Scientist: The target is a Sel1 repeat family protein from Pseudomonadota, possibly just one domain of it: MSLVSDTESENNEIKKAIDIVSQAFSDKDYGTALTLLKPLADLGIGEALGMLGLAYKTGSGVEPDGIKAVELLQKAVELGDVLAARNLALLYQFGMSNVEQNSEASKKYHQIAQKMGAKYGEFD

The starting binder is an antibody Fv: VH: QVQLVESGGGVVQPGRSLRLSCAASGFYFQLYNMHWIRQSPGKGLEWVAIISFVGDSTYYADSVKGRFTISRDNSKNTLYLQMNSLRAEDTAVYYCAKELGIFSVEYYAMDVWGQGTTVTVSS VL: DIQMTQSPSTLSTSVGDRVTITCRASQSISNALAWYQQKPGKAPKLLIYKASSLQSGVPSRFSGSGSGTEFTLTISSLQPDDFATYYCQQGLLPPTFGQGTKLEIK

Here is the predicted structure of the unmutated complex.
Amino acid sequence: MSLVSDTESENNEIKKAIDIVSQAFSDKDYGTALTLLKPLADLGIGEALGMLGLAYKTGSGVEPDGIKAVELLQKAVELGDVLAARNLALLYQFGMSNVEQNSEASKKYHQIAQKMGAKYGEFD
Amino acid sequence: QVQLVESGGGVVQPGRSLRLSCAASGFYFQLYNMHWIRQSPGKGLEWVAIISFVGDSTYYADSVKGRFTISRDNSKNTLYLQMNSLRAEDTAVYYCAKELGIFSVEYYAMDVWGQGTTVTVSS
Amino acid sequence: DIQMTQSPSTLSTSVGDRVTITCRASQSISNALAWYQQKPGKAPKLLIYKASSLQSGVPSRFSGSGSGTEFTLTISSLQPDDFATYYCQQGLLPPTFGQGTKLEIK
């Protein structure tokens, strides 16, 4: 079977932590989800920043905040989070109370998400 | 590699204070509850305190409650033990230890321990 | 607090022997039991958690069994590196340790 290095063990640990947070969001236990998410976001984990940005976009456990959502989602995109790029495209497609609708930005992030998906073996 | 290094031990008179530090490396410190355990010839291994991975929840052995304070600084990967009103029976080697699993656990086991730092309380 | 009692306190033994150390809890702890090995001047090292789960990197000659109040650490064929002091620890809050069992060369 595959060999497990120390670096791979550390990545598996982060993946396990992200799975636990994702389950808490799925269960709508936003208090738990945000508590567990904070140390991962502080570590600069791209998926964690994307999940936090989405929470501000949708008002999940926090008051909705479009500016904060954009800031967090942009950082997550820089760190390779495809879902963050898709959420930015949606955010700009419709706008939020403190972020104006912007079709050009929406199209840009949609294209970024497609390129990131193809890079990691996603097609269609 | 996972490593914990304690410091701050020494010889002090009863009633005085010491602050121990534990420097952590090689793992994601802010995902784990952390413990202090002490060891002495008279009492063997004795668990002292736990702090949650966020740092917002703590629990103490009855023998140190009200005198010792556990804390952590996740930005510095450092665990602390403030020991006030020291007594002769606090004389021990103090270990910091990492809890086995991330986040919350149903039971407590410590998979990595530091080398220990010695605290001697005598007149 | 849950008291942990180990037996024996000292065991004289030889390389190749099968070694059994027992640990008794003053009340049921289900399977919340860990075993540690400690050599002079060193910190304890985790061997077994959840009564029978072997920690990564620990040789398979070590095994643990038991639940409730009675627990056993077994070394199937003692090696020179295994002469040390062994501690059990119950994992409920507050955690408590047995007094230790010292394995000595016969």

What does the site look like?

Colleague: It is a helical surface where nonpolar residues such as I14, A17, I20, L36, P39, L40 and L43 lie alongside charged E10, E13 and K16. The heavy chain's CDR loops make the contacts. Target residues have no prefix, while H: and L: mark the binder's heavy and light chains, each numbered sequentially. Every structure and every gain or loss in binding here is computed, not measured.

Scientist: Is predicted binding lower or higher after Q to Y at position H:30?

Colleague: Much lower. H:Q30, in CDR-H1, rests against P39 and L43, and the tyrosine variant has no reliable pose. The ring may be hard to accommodate in this version of the loop, but the contacts don't settle that.

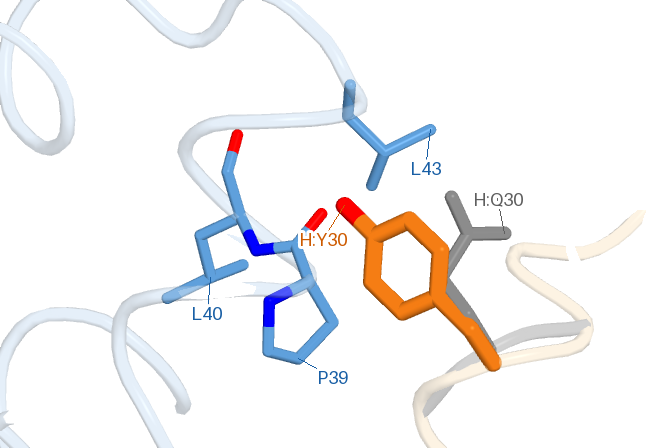
Q to Y at H:30, overlaid on the incumbent's pose near P39, L40 and L43, with the old side chain gray, the new one orange and target residues blue. These views use one predicted model apiece and draw its polar contacts as dashes; a bond that most other predictions lack is treated as absent in the text.

Scientist: True or false: Q to E at position H:30 is predicted to outperform the incumbent, still our starting design.

Colleague: False, it falls far behind and cannot be placed with confidence. Glutamate keeps glutamine's shape but adds a negative charge, plausibly unwelcome against nonpolar P39 and L43.

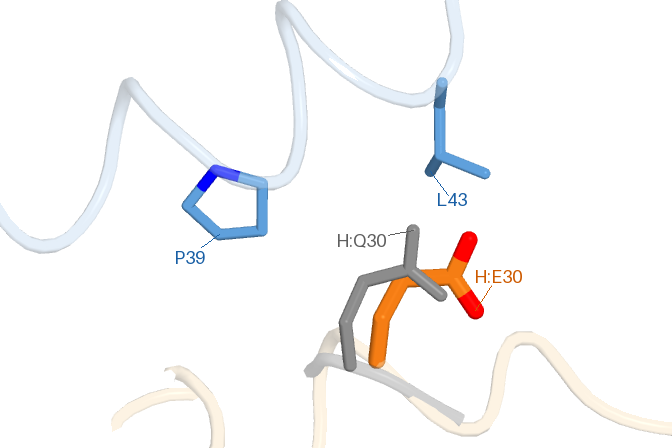
Q to E at H:30, with P39 and L43.

Scientist: Take Y to N at position H:28, Q to D at H:30, Y to R at H:32 and A to Y at L:32 together. Would that be a step backward?

Colleague: Yes, a large one in the prediction, with no dependable pose. In the incumbent, H:Y28 lies against E10, I14 and L43, H:Y32 hydrogen bonds to E13, and L:A32 has no lasting contact. Much of CDR-H1 changes at once, so no single edit can be blamed.

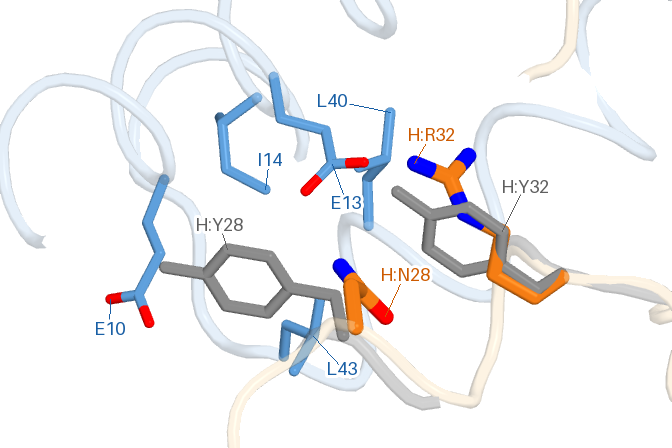
Y to N at H:28 and Y to R at H:32, overlaid on the incumbent's pose near E10, E13, I14, L40 and L43.

Scientist: Does I to Q at position H:102 lower or raise predicted binding?

Colleague: It lowers it sharply. H:I102, in CDR-H3, sits against E13, K16 and A17, while the glutamine variant's placement is uncertain. Even charged residues have nonpolar stems, and an amide probably covers those and A17 less well than isoleucine does.

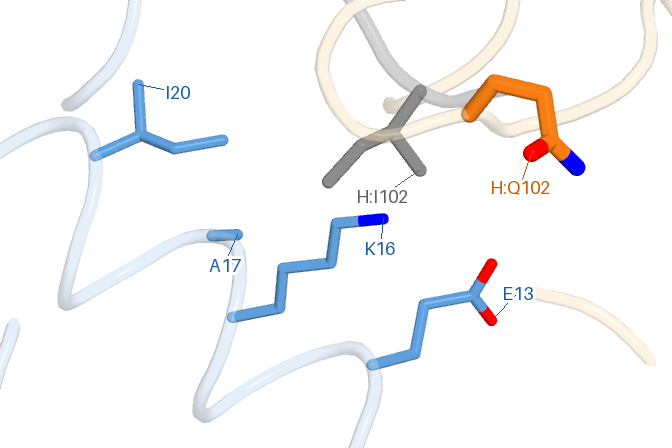
I to Q at H:102, overlaid on the incumbent's pose near E13, K16, A17 and I20.

Scientist: True or false: Y to H at position H:32, F to R at H:53, V to I at H:54 and I to V at H:102 would together beat the incumbent.

Colleague: False, they are predicted to underperform, and no clear pose emerges. In CDR-H2, H:F53 covers L36 and P39, while H:V54 only grazes T35. Putting a charge on that nonpolar patch could be costly, though so could shortening H:I102 or disturbing the hydrogen bond from H:Y32 to E13.

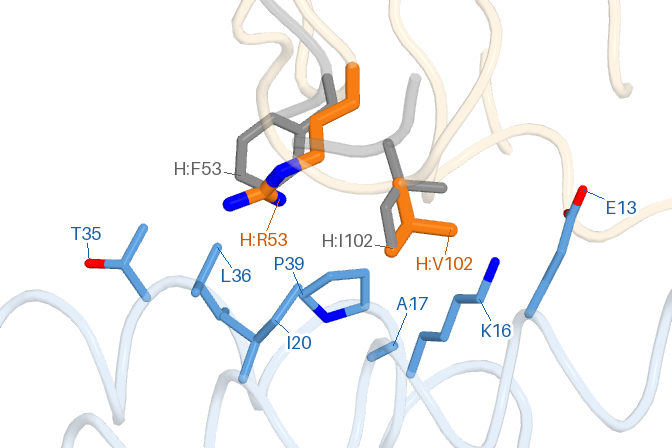
I to V at H:102 and F to R at H:53, with E13, K16, A17, I20, T35, L36 and P39.

Scientist: Would V to R at position H:54 be a step backward?

Colleague: Yes, predicted binding worsens greatly, and the pose becomes unreliable. Losing valine's faint contact with T35 hardly explains that. Arginine's length or positive charge may be the trouble.

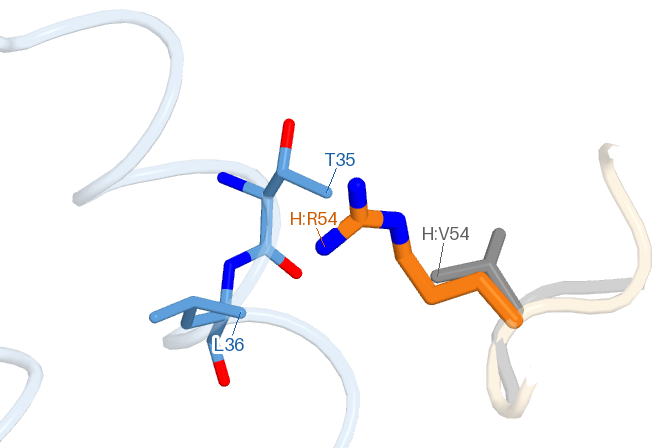
V to R at H:54, overlaid on the incumbent's pose near T35 and L36.

Scientist: Is binding expected to be lower or higher after G to L at position H:26?

Colleague: Lower. H:G26 just brushes E10, and the leucine variant has no settled placement. Glycine permits backbone angles that other residues resist, so the cost may lie in the shape of CDR-H1.

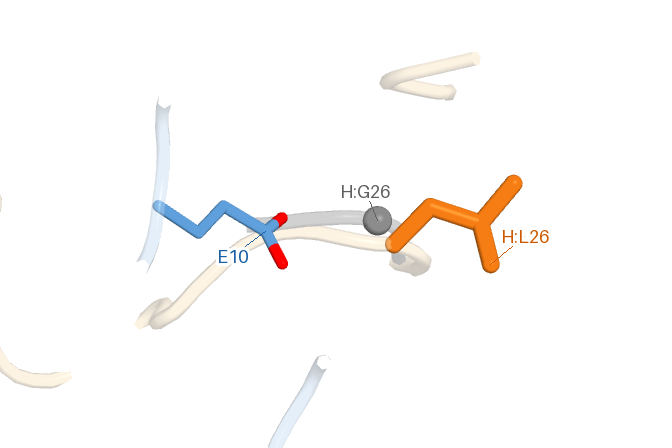
G to L at H:26, with E10.

Scientist: True or false: a variant with Q to E at position H:30, L to I at H:31, V to I at H:54 and F to S at H:103 would outperform the incumbent.

Colleague: False, it is predicted to do worse, with no trustworthy pose. H:L31 meets P39 and L40, and H:F103 spans A17, I20 and L36, a surface serine is too small to cover. But the glutamate also fares badly alone, so the loss cannot be pinned on the serine.

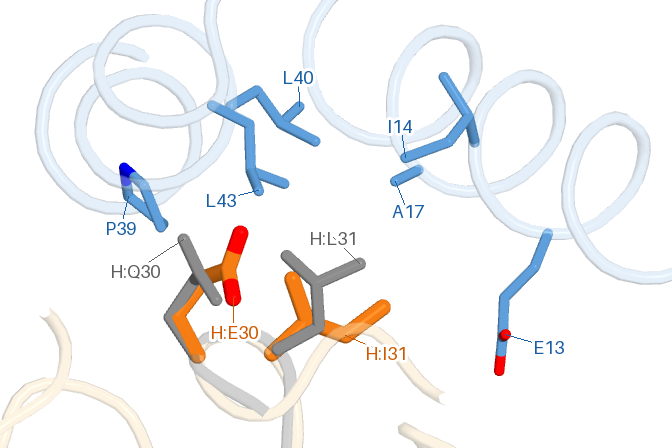
L to I at H:31 and Q to E at H:30, overlaid on the incumbent's pose near E13, A17, P39, L40 and L43.

Scientist: What about Y to R at position H:32, F to N at H:53, V to S at H:105 and Y to N at H:108? A step backward?

Colleague: Yes, a large predicted drop, leaving the pose unresolved. The variant gives up the H:Y32 ring beside E13 and the H:F53 ring on L36 and P39. H:V105 and H:Y108 make no consistent target contact, but might support CDR-H3. These effects can't be separated.

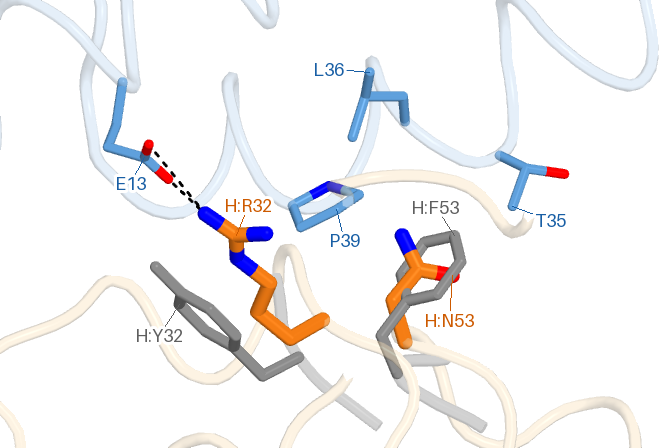
F to N at H:53 and Y to R at H:32, with E13, T35, L36 and P39.

Scientist: Is predicted binding lower or higher after L to N at position H:31?

Colleague: Far lower. Leucine's fit against P39 and L40 gives way to an uncertain pose. Asparagine is similar in size but polar, which suggests this spot needs hydrocarbon.

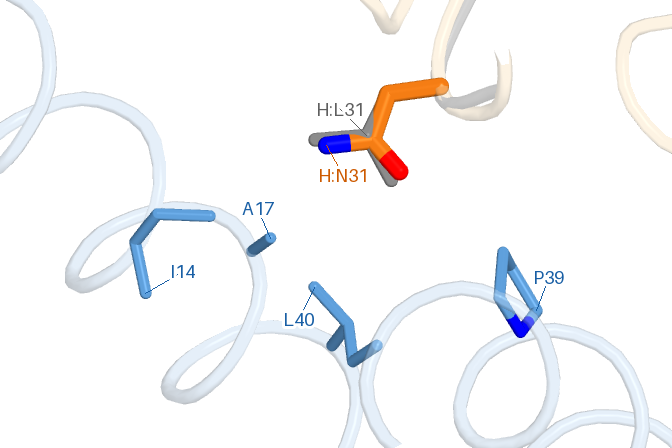
L to N at H:31, overlaid on the incumbent's pose near I14, A17, P39 and L40.

Scientist: True or false: Y to Q at position H:28 would outperform the incumbent.

Colleague: False, it is predicted to trail badly, without a convincing pose. Tyrosine touches E10, I14 and L43, and a flexible amide is probably a poor partner for the nonpolar part of that patch.

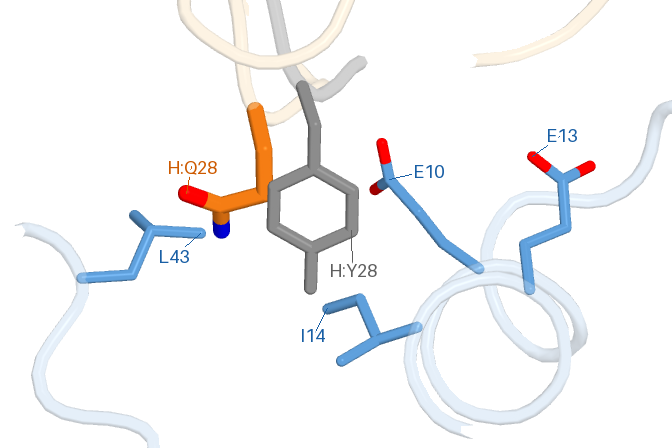
Y to Q at H:28, with E10, E13, I14 and L43.

Scientist: Would Y to W at position H:28 be a step backward?

Colleague: Yes, predicted binding worsens, though less severely than with glutamine. Again the placement is doubtful. Tryptophan offers nonpolar surface, but may be too bulky among E10, I14 and L43.

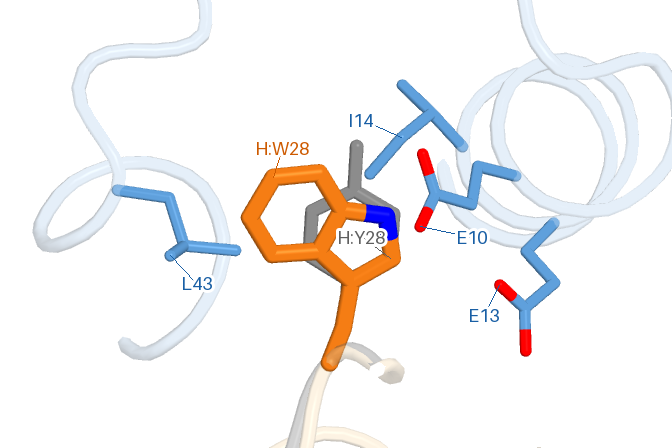
Y to W at H:28, with E10, E13, I14 and L43.

Scientist: Is predicted binding lower or higher after V replaces Y there, that is, Y to V at position H:28?

Colleague: Higher, and this becomes the incumbent. Valine keeps E10 and I14, gives up L43, and now touches E13, to which its backbone hydrogen bonds. H:L31 gains A17, while both it and H:Q30 lose P39. A compact nonpolar side chain seems to let the loop settle toward the helix carrying E13 and A17.

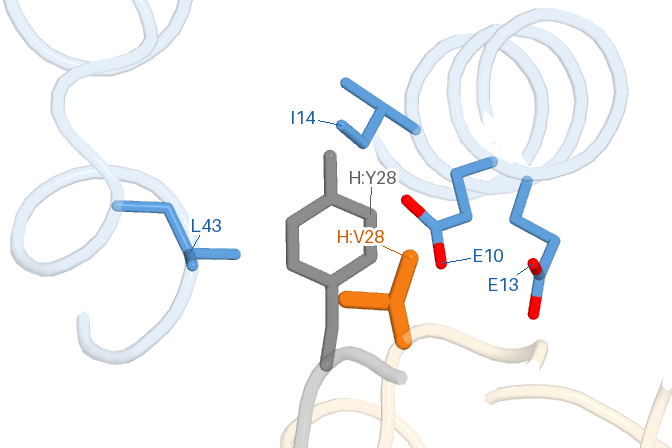
Y to V at H:28, with E10, E13, I14 and L43.

Scientist: True or false: adding Q to Y at position H:30, Y to R at H:32, E to D at H:99 and Y to D at H:107 would outperform that new incumbent.

Colleague: True, it is predicted to do better, and all four edits carry forward. Where H:Q30 touches only L43, H:Y30 lies against P39, D42 and L43 and hydrogen bonds to D42. H:R32 trades tyrosine's hydrogen bond with E13 for a salt bridge, pairing opposite charges. H:99 and H:107 have no steady contact before or after.

No edit earns the credit alone. Tyrosine at H:30 fares badly in the starting design, and arginine at H:32 appears in two losing combinations, so context seems to matter. Perhaps H:V28 makes room for the ring near L43.

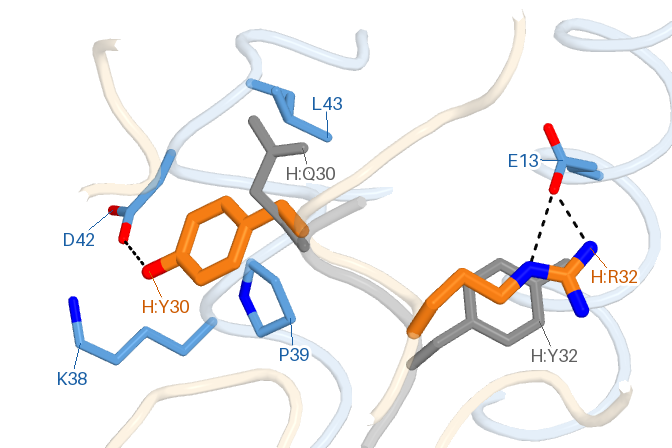
Q to Y at H:30 and Y to R at H:32, with E13, K38, P39, D42 and L43.

Scientist: Would V to D at position H:54 be a step backward from there?

Colleague: No, a predicted step forward, and the edit is kept. In the incumbent, valine makes no regular target contact, and aspartate only skims T35, so contacts don't explain the gain. A short acidic side chain may suit this edge better than arginine, though the two are tested in different backgrounds.

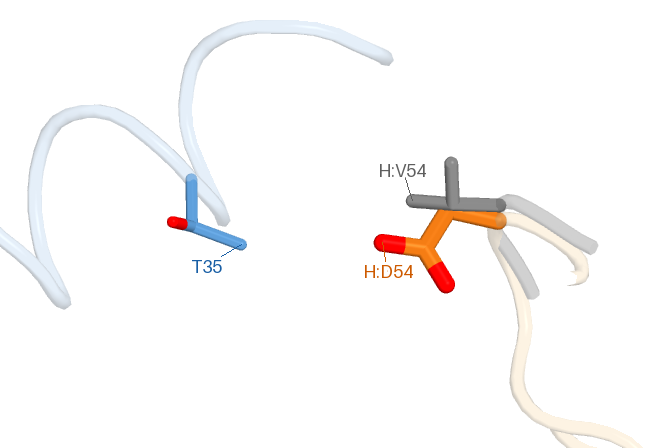
V to D at H:54, with T35.

Scientist: Is predicted binding lower or higher after L to H at position H:31?

Colleague: Much lower, so leucine stays. It now nestles against E13, A17 and L40, whereas the histidine variant has no credible pose. As with asparagine, a more polar side chain seems ill suited to this spot between helices.

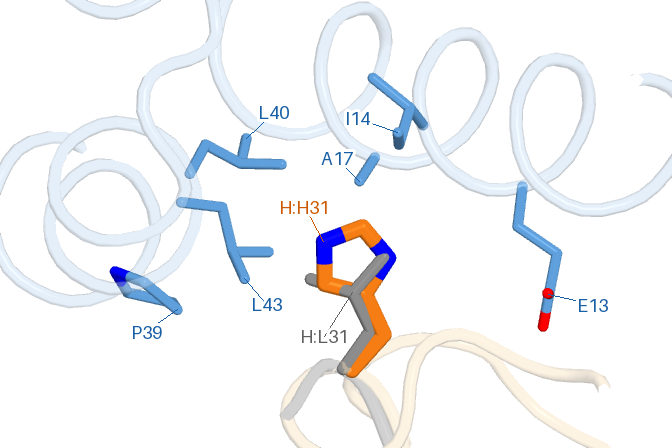
L to H at H:31, overlaid on the incumbent's pose near E13, I14, A17, P39, L40 and L43.

Scientist: Which design is best overall?

Colleague: The one carrying H:V28, H:Y30, H:R32, H:D54, H:D99 and H:D107. It is predicted to bind far better than the start, with a confidently modelled interface. Its sequence is: VH: QVQLVESGGGVVQPGRSLRLSCAASGFVFYLRNMHWIRQSPGKGLEWVAIISFDGDSTYYADSVKGRFTISRDNSKNTLYLQMNSLRAEDTAVYYCAKDLGIFSVEDYAMDVWGQGTTVTVSS VL: DIQMTQSPSTLSTSVGDRVTITCRASQSISNALAWYQQKPGKAPKLLIYKASSLQSGVPSRFSGSGSGTEFTLTISSLQPDDFATYYCQQGLLPPTFGQGTKLEIK

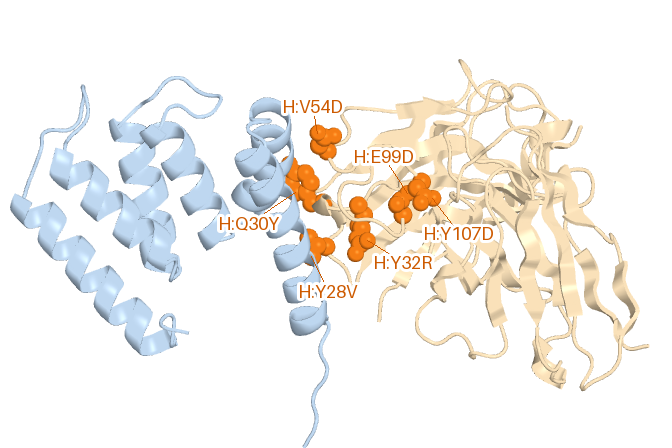
The whole final complex, with the target pale blue, the binder pale orange and side chains that differ from the start as orange spheres.

Scientist: So what does this target want from a binder?

Colleague: The predictions favor a nonpolar core: leucine at H:31 against A17 and L40, isoleucine at H:102 against E13, K16, A17 and I20, and phenylalanines at H:53 and H:103 over L36 and P39. The phenylalanines are only ever changed in combinations, so their case rests mainly on contacts.

Around that core, they favor compact valine at H:28 against I14 and, as a set alongside it, tyrosine at H:30 reaching D42 and arginine at H:32 pairing with E13. Aspartate suits H:54, and glycine is best kept at H:26. They disfavor polar replacements at H:31 and H:102, glutamine or tryptophan at H:28, glutamate at H:30 and arginine at H:54.